Designing a minibinder for a diguanylate cyclase

The target is a diguanylate cyclase from Pseudomonadota.

Target sequence: MLTGTLNRRSIVQNLQAALDDPTQTPCVLALDIDFFKKVNDTHGHQTGDQVLIHFCRTIETMLRKGDLLGRMGGEEFLVVANTPSLTDAMGLAERIRASIASTPCPCSPDTPIAITTSVGVAQPRVGETMEQLLERADEALYRAKHAGRNRVMMAGAAIA

Starting binder: QQQQQQEDEDIFLDIFMKMYIKLQDADDKYLNDDDEDADEKYEEEAKKIYEEAAKKLKENVTEEDFDYYKNQLLRMFKLFLDFFRERRRQQ

Here is the predicted structure of the unmutated complex.
Amino acid sequence: MLTGTLNRRSIVQNLQAALDDPTQTPCVLALDIDFFKKVNDTHGHQTGDQVLIHFCRTIETMLRKGDLLGRMGGEEFLVVANTPSLTDAMGLAERIRASIASTPCPCSPDTPIAITTSVGVAQPRVGETMEQLLERADEALYRAKHAGRNRVMMAGAAIA
Amino acid sequence: QQQQQQEDEDIFLDIFMKMYIKLQDADDKYLNDDDEDADEKYEEEAKKIYEEAAKKLKENVTEEDFDYYKNQLLRMFKLFLDFFRERRRQQ
Repeated sequence: MLTGTLNRRSIVQNLQAALDDPTQTPCVLALDIDFFKKVNDTHGHQTGDQVLIHFCRTIETMLRKGDLLGRMGGEEFLVVANTPSLTDAMGLAERIRASIASTPCPCSPDTPIAITTSVGVAQPRVGETMEQLLERADEALYRAKHAGRNRVMMAGAAIA
Repeated sequence: QQQQQQEDEDIFLDIFMKMYIKLQDADDKYLNDDDEDADEKYEEEAKKIYEEAAKKLKENVTEEDFDYYKNQLLRMFKLFLDFFRERRRQQ
């Protein structure tokens, strides 16, 4: 498998299991590689595949025991962080964003490829379904992309 | 009795998100700044952003909760400093 990460089905199953466990407080980070289509269009799909691998390996160095990384599709990824607080999840998200931005992919034989990521972070609410949690993370990700990309946004507690 | 703890958490989260956005903006601003004192300028600006957030927190949450939430702001501020320094070393 290209990235060695969980596939969509597996990461979603693990998230649901974590949400069902009353001893866990899983936060989710929804991630997109900024301008990934341009990478493929400019450098070809083999290089795009190397960018996907680089992205995942960089993130994995920052995950703690119990954190999960999965590929939702294309250039879309999900981190499930079993953290005691939203602020810890926001710290992990910034660590990921900053590291990706500062670590060009060495996949090009001539020039390393600079990439960035946008991140939406959501903490589960009481009575919220997994689908609603993911939707809030996706909405925060959308806001990060439209605020200029290479950004982390938190889902608001007051946003329903 | 009131749900003061929940109200303090809501106040904290608003202050936290505003601080976080400002720290991201400052980081982005000084990453592109070629002045030889850009590092010092970033660190001074980031410290001011944290201090303003801590002041707003003190003014708006109970004394019982202040140290707990202030420690969360401080940890985030230090994380931004650490990652800014890391990236400047790589340049």

All structures and binding changes here are computed predictions, not measurements.

Candidate 1. We begin with F12Y, F16W and D27A in the binder's helix 1. F12 rests against the target's T87, F16 against its T87 and M90, and D27 forms a salt bridge with its R97. The variant's affinity is estimated to be far lower than that of the starting design, which remains the incumbent. No reliable bound structure emerges, so we cannot tell whether the larger rings or the missing charge are responsible.

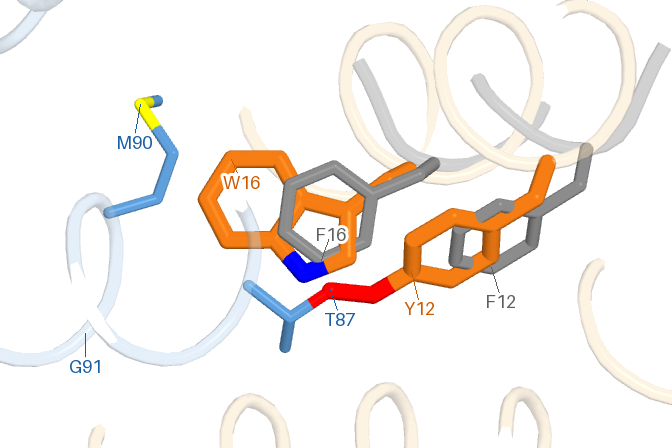
F16W and F12Y near the target's T87 and M90, with old side chains in gray, new ones in orange and target residues in blue. Only one of the repeated predictions is pictured each time, with dashes for its possible hydrogen bonds; some don't hold up in repeat predictions, and the text doesn't count them.

Candidate 2. Next come Y20F, R75H and M76F. Y20 lies against the target's M90, E94 and V152 and hydrogen-bonds to the M90 backbone. In helix 3, R75 pairs with the target's D88, and M76 touches its M90 and G91. In silico, affinity declines relative to the incumbent, so all three are dropped. F20 and F76 keep their predecessors' packing partners, but the hydrogen bond goes and H75 hardly reaches D88. A shorter, mostly neutral histidine is plausibly a poor partner for that carboxylate.

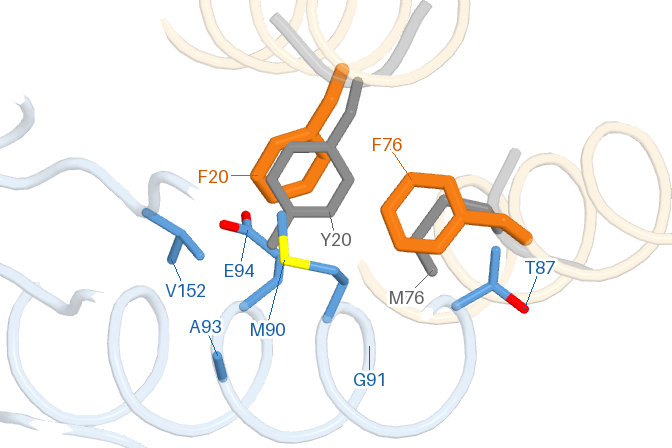
Y20F and M76F beside the target's M90, G91, E94 and V152.

Candidate 3. Y20F now appears alone, removing the hydroxyl that bonds to the target's M90 backbone. If it goes ahead, the incumbent is predicted to be outperformed, and so it is adopted. F20 retains the packing on the target's M90, E94 and V152, while the binder's F16 gains contact with the target's M154, although F12 and L79 lose some packing. This site seems to suit a purely nonpolar ring. By inference, candidate 2 suffered from R75H, M76F or both.

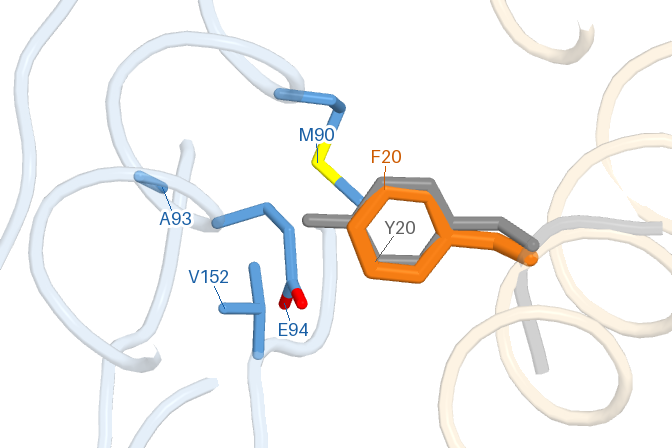
Y20F among the target's M90, A93, E94 and V152.

Candidate 4. Three mutations fall in helix 3: R75K, L79I and F83L. R75 engages the target's S85, T87 and D88, L79 only grazes its T87 and G91, and F83 lies on its R95 and A98. Consider this trio, which is expected to improve binding and is carried forward. K75 preserves the salt bridge to the target's D88, I79 reaches its R95, and L83 settles against its E94 and R95. Aliphatic groups may fit well along the hydrocarbon stems of these charged residues, though no single mutation can take the credit.

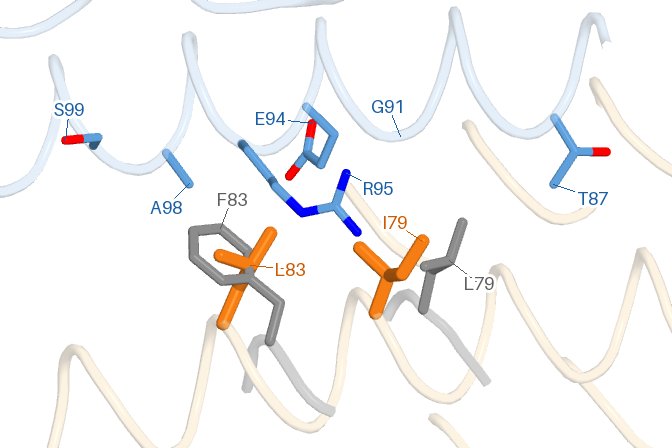
F83L and L79I facing the target's G91, E94, R95 and A98.

Candidate 5. Q24Y replaces a helix 1 glutamine that hydrogen-bonds to the target's E94. We flag it as probably far looser than the incumbent in the prediction, and discard it. Y24 leans on the target's R97 and R151 and bonds to its N150 backbone, but the binder's D25 and D27 lose their salt bridges to those arginines. The bulky ring apparently disrupts a polar network worth more than its own contacts.

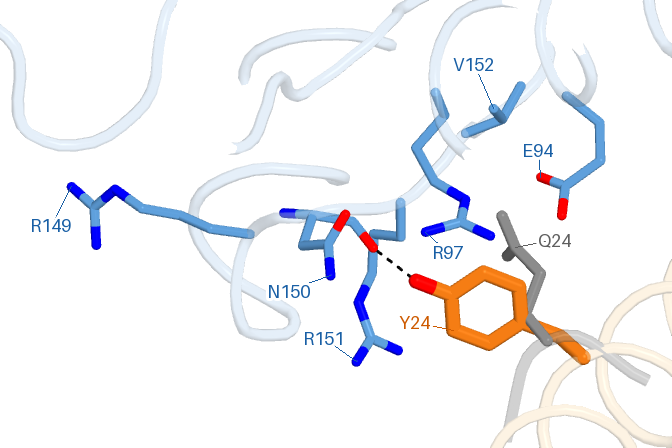
Q24Y near the target's E94, R97, N150 and R151.

Candidate 6. F16M exchanges the ring resting on the target's T87 and M90 for a flexible chain. Its affinity is estimated to be much lower than the incumbent's, so F16 stays. M16 touches the target's M154 instead, and the binder's neighboring M17 loses contact with the target's M90. Hydrophobicity alone seems insufficient here; the shape of phenylalanine probably matters.

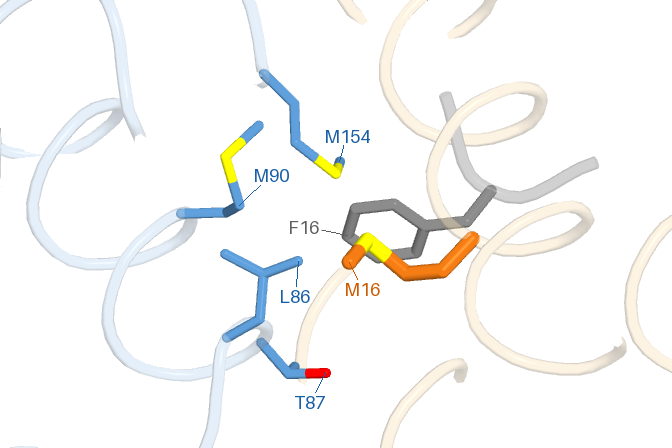
F16M beside the target's T87, M90 and M154.

Candidate 7. Helix 1 receives D14N, M17Q and D27Q. D14 has no stable partner, and M17 touches the target's M90, M153, M154 and A157. D27 pairs with the target's R97 but also sits near its negatively charged E94. In silico, affinity improves, making this the incumbent. N14 hydrogen-bonds to the backbone of the target's A158, Q17 to the backbone of its V152 and M154, and Q27 to its E94. Amides can satisfy the exposed backbone of a strand or loop, and neutralizing position 27 should relieve repulsion. The individual contributions remain unresolved.

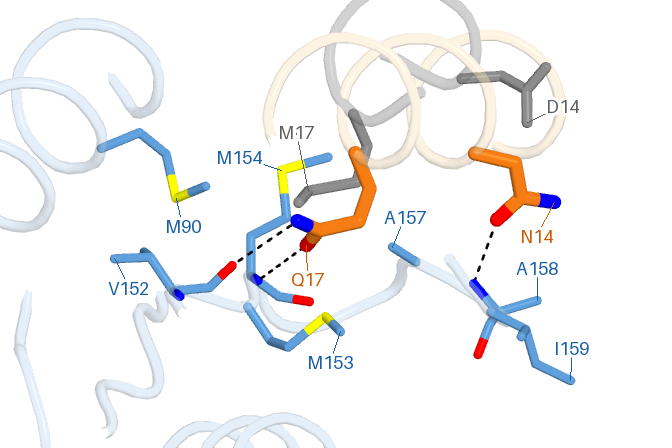
M17Q and D14N along the target's V152, M153, M154 and A158.

Candidate 8. The mutations are Q24N, Q72L and E86D. Q24 now touches the target's R97 and bonds to its N150 backbone. In helix 3, Q72 hydrogen-bonds to the target's T87 and E86 pairs with its R95. If these go ahead, the incumbent is predicted to be much the better binder, so it stays. N24 finds the target's E94, but L72 scarcely meets its T87 and D86 has no lasting partner. Aspartate may be too short to reach R95. The binder's D25 also loses its bridge to the target's R151.

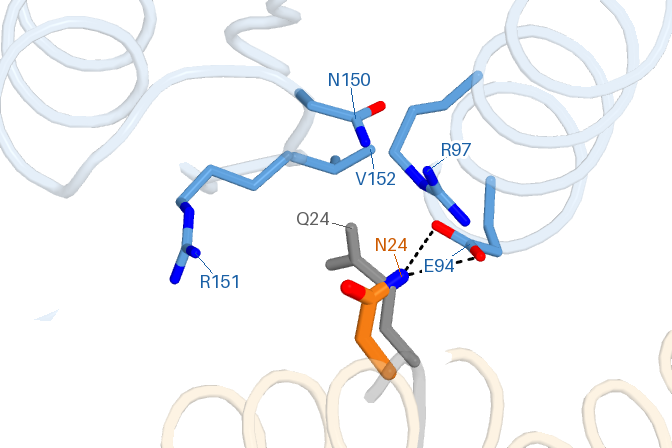
Q24N near the target's E94, R97, N150 and R151.

Candidate 9. Here we have L13Y, F16K, M76L and E86Q. L13 contacts the target's M154 and G156, F16 its T87, M90 and M154, M76 its T87, and E86 its R95. Consider this set, which is expected to worsen binding greatly and is rejected. Y13 shifts toward the target's L86, K16 hydrogen-bonds to its T87, L76 makes only marginal contact, and Q86 loses the salt bridge. Placing lysine's charge against two target methionines is one likely cost among several.

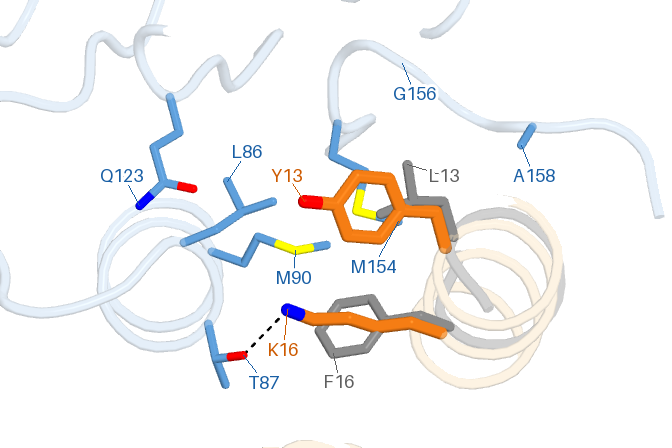
L13Y and F16K near the target's L86, T87, M90 and M154.

Candidate 10. This one combines F16Y, Q24N, M76V and E86R. F16 and M76 share the target's T87, while Q24 meets its R97 and N150, and E86 its R95. We flag the variant as probably much looser in the prediction, and keep the incumbent. Y16 retains its packing and adds a hydrogen bond to the target's T87, and N24 bonds to its R97. However, V76 nearly loses contact, and R86 has no steady partner, perhaps repelled by the target's R95. New hydrogen bonds do not guarantee a better interface.

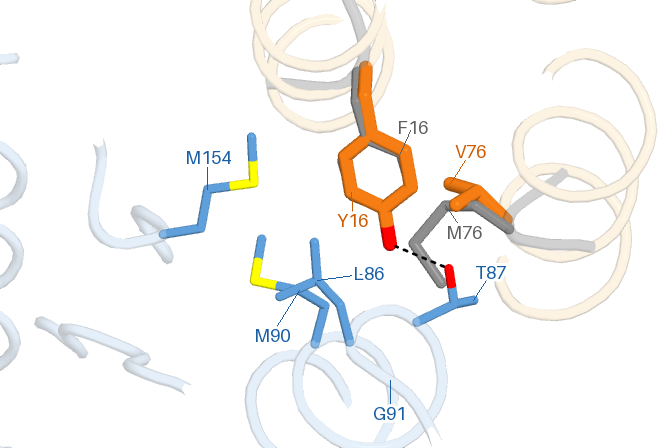
F16Y and M76V around the target's T87, M90 and M154.

Candidate 11. L13F, M76E and E86A alter the residues touching, respectively, the target's M154 and G156, its T87, and its R95. Affinity is estimated to be far below the incumbent's, and none is kept. F13 moves to the target's L86, E76 only brushes the surface, and A86 cannot form a salt bridge. The binder's Q17 also loses its bond to the target's V152 backbone, suggesting that helix 1 sits less well.

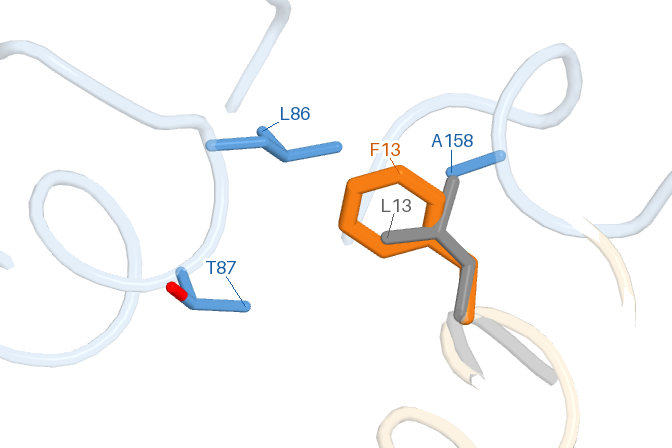
L13F near the target's L86, T87 and A158, with the old binder laid onto the new pose.

Candidate 12. R87L replaces a helix 3 arginine that hydrogen-bonds to the target's S102 and to the backbone of its A98, against which it also packs. In silico, affinity improves over the incumbent, and L87 is retained. The leucine makes only glancing contact with the target's A98, S99 and S102, while the binder's M76 regains the target's M90. The contacts do not readily explain the gain. Removing a positive charge near the target's R95 and R97 may help.

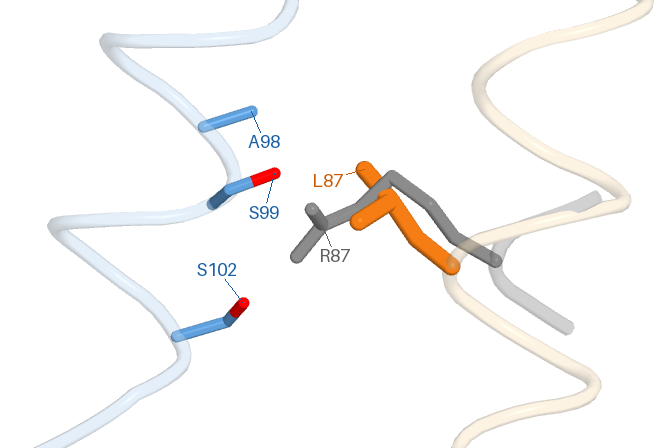
R87L beside the target's A98, S99 and S102.

Candidate 13. F20H, Q27K and L83E change three neighbors of the target's E94. F20 also touches the target's M90 and V152, Q27 hydrogen-bonds to E94, and L83 also touches the target's R95. If they go ahead, the incumbent is predicted to bind far better, so it stands. H20 and E83 both lose contact with E94. K27 forms a salt bridge to it but approaches the target's positive R97, and the binder's E86 loses its bridge to R95. Polar replacements for the two nonpolar residues probably contribute to the decline.

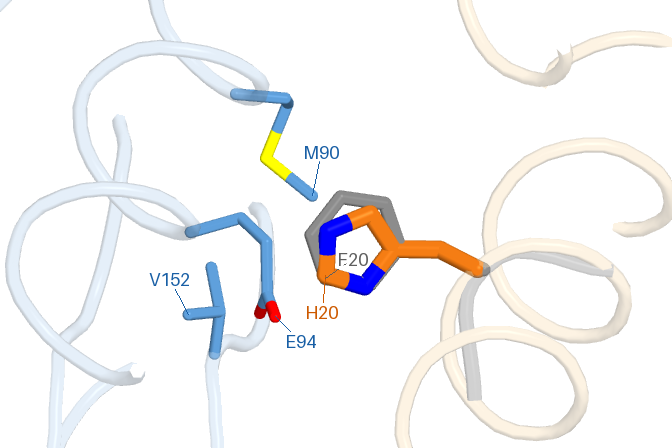
F20H among the target's M90, E94 and V152.

Candidate 14. E63K reverses the charge of a helix 3 residue with no regular target contact. Consider this mutation, which is expected to leave binding about the same, so the incumbent is unchanged. K63 likewise finds no partner, presumably lying too far from the target to matter.

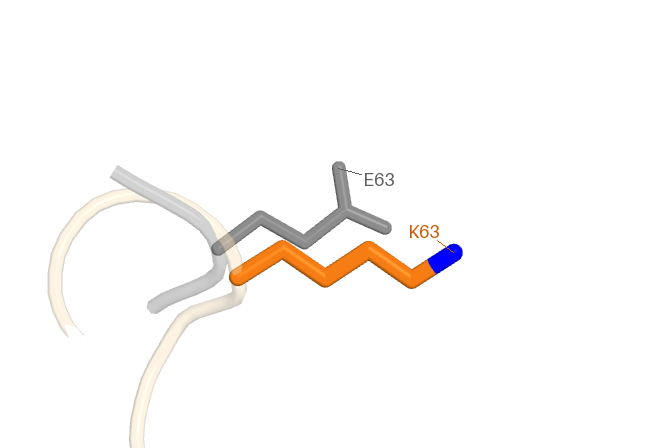
E63K, with no target residue close enough to be drawn.

Candidate 15. The mutations are F16Y, M76Y, L83E and E86D. F16 and M76 both touch the target's T87 and M90, L83 lies on its E94 and R95, and E86 pairs with its R95. We flag the variant as probably far looser in the prediction, and set it aside. No dependable binding geometry is obtained, leaving no contacts to interpret. Each of these positions has also been altered in earlier rejected candidates.

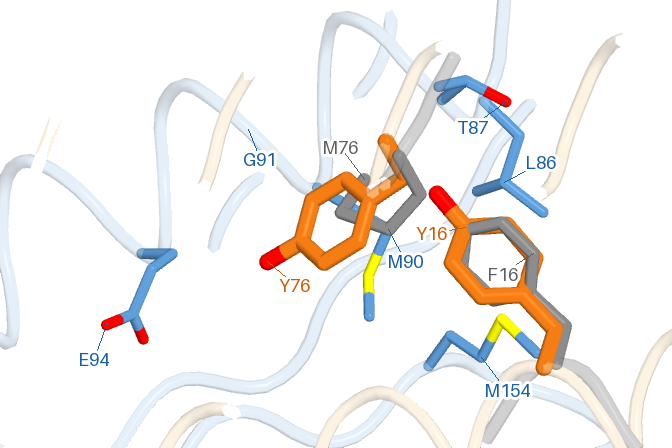
F16Y and M76Y near the target's T87, M90, G91 and M154.

Candidate 16. We turn to Q1S, K18E, Q24S and Q72D. Q1, at the binder's N-terminus, has no steady contact, and K18 in helix 1 grazes the target's A160. Q24 engages the target's E94, R97 and R151, and Q72 hydrogen-bonds to its T87. Affinity is estimated to be higher than the incumbent's, and all four are accepted. S24 hydrogen-bonds to both E94 and R97 of the target, and E18 rests on its I159. S1 remains unengaged, and D72 gives up the hydrogen bond. A small hydroxyl may suit the crowded polar site at position 24, but its effect is not isolated.

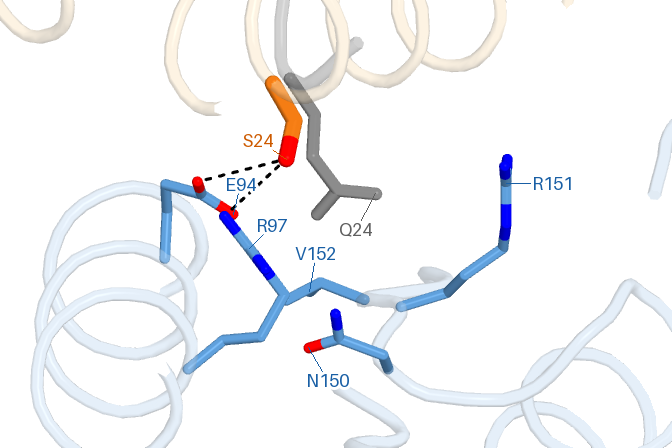
Q24S near the target's E94, R97 and R151.

Candidate 16 is the best design overall, with a confidently modelled interface and far stronger predicted binding than the start. It carries Q1S, D14N, M17Q, K18E, Y20F, Q24S, D27Q, Q72D, R75K, L79I, F83L and R87L.

Final binder: SQQQQQEDEDIFLNIFQEMFIKLSDAQDKYLNDDDEDADEKYEEEAKKIYEEAAKKLKENVTEEDFDYYKNDLLKMFKIFLDLFRELRRQQ

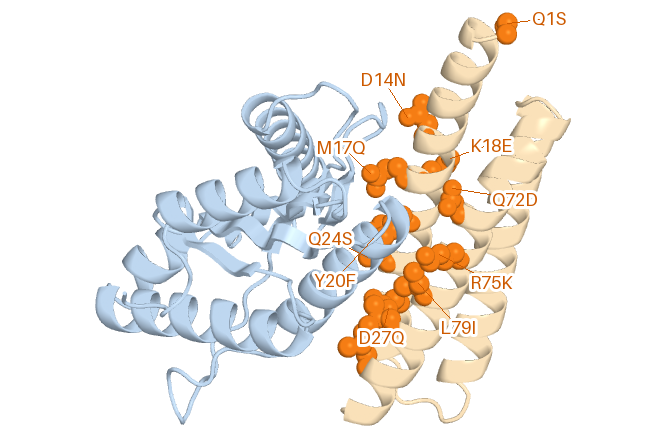
The whole final complex, with the target in pale blue, the binder in pale orange and side chains that differ from the start as orange spheres.

The predictions favor a nonpolar center on helix 1: phenylalanine at 16 against the target's T87, M90 and M154, and phenylalanine at 20 against its M90, E94 and V152. Single mutations support both choices. Beside them, the favored design keeps L13 and places amides at 14 and 17 to hydrogen-bond with the target's backbone at A158, V152 and M154. Its polar edge uses serine at 24 and neutral glutamine at 27 near the target's E94 and R97, with D25 and D28 pairing with the target's R151 and R97.

On helix 3, the predictions favor a long cationic side chain at 75 for the target's D88 and glutamate at 86 for its R95. Methionine at 76 covers the target's T87, F80 and L83 line its E94, and leucine is preferred to arginine at 87.

The clearest things to avoid are methionine at 16 and a bulky ring at 24. Aromatics at 13, other replacements at 16, asparagine at 24, glutamate at 83 and every change tried at 76 or 86 also accompany weaker predicted binding, but only in combinations, so their individual costs remain uncertain.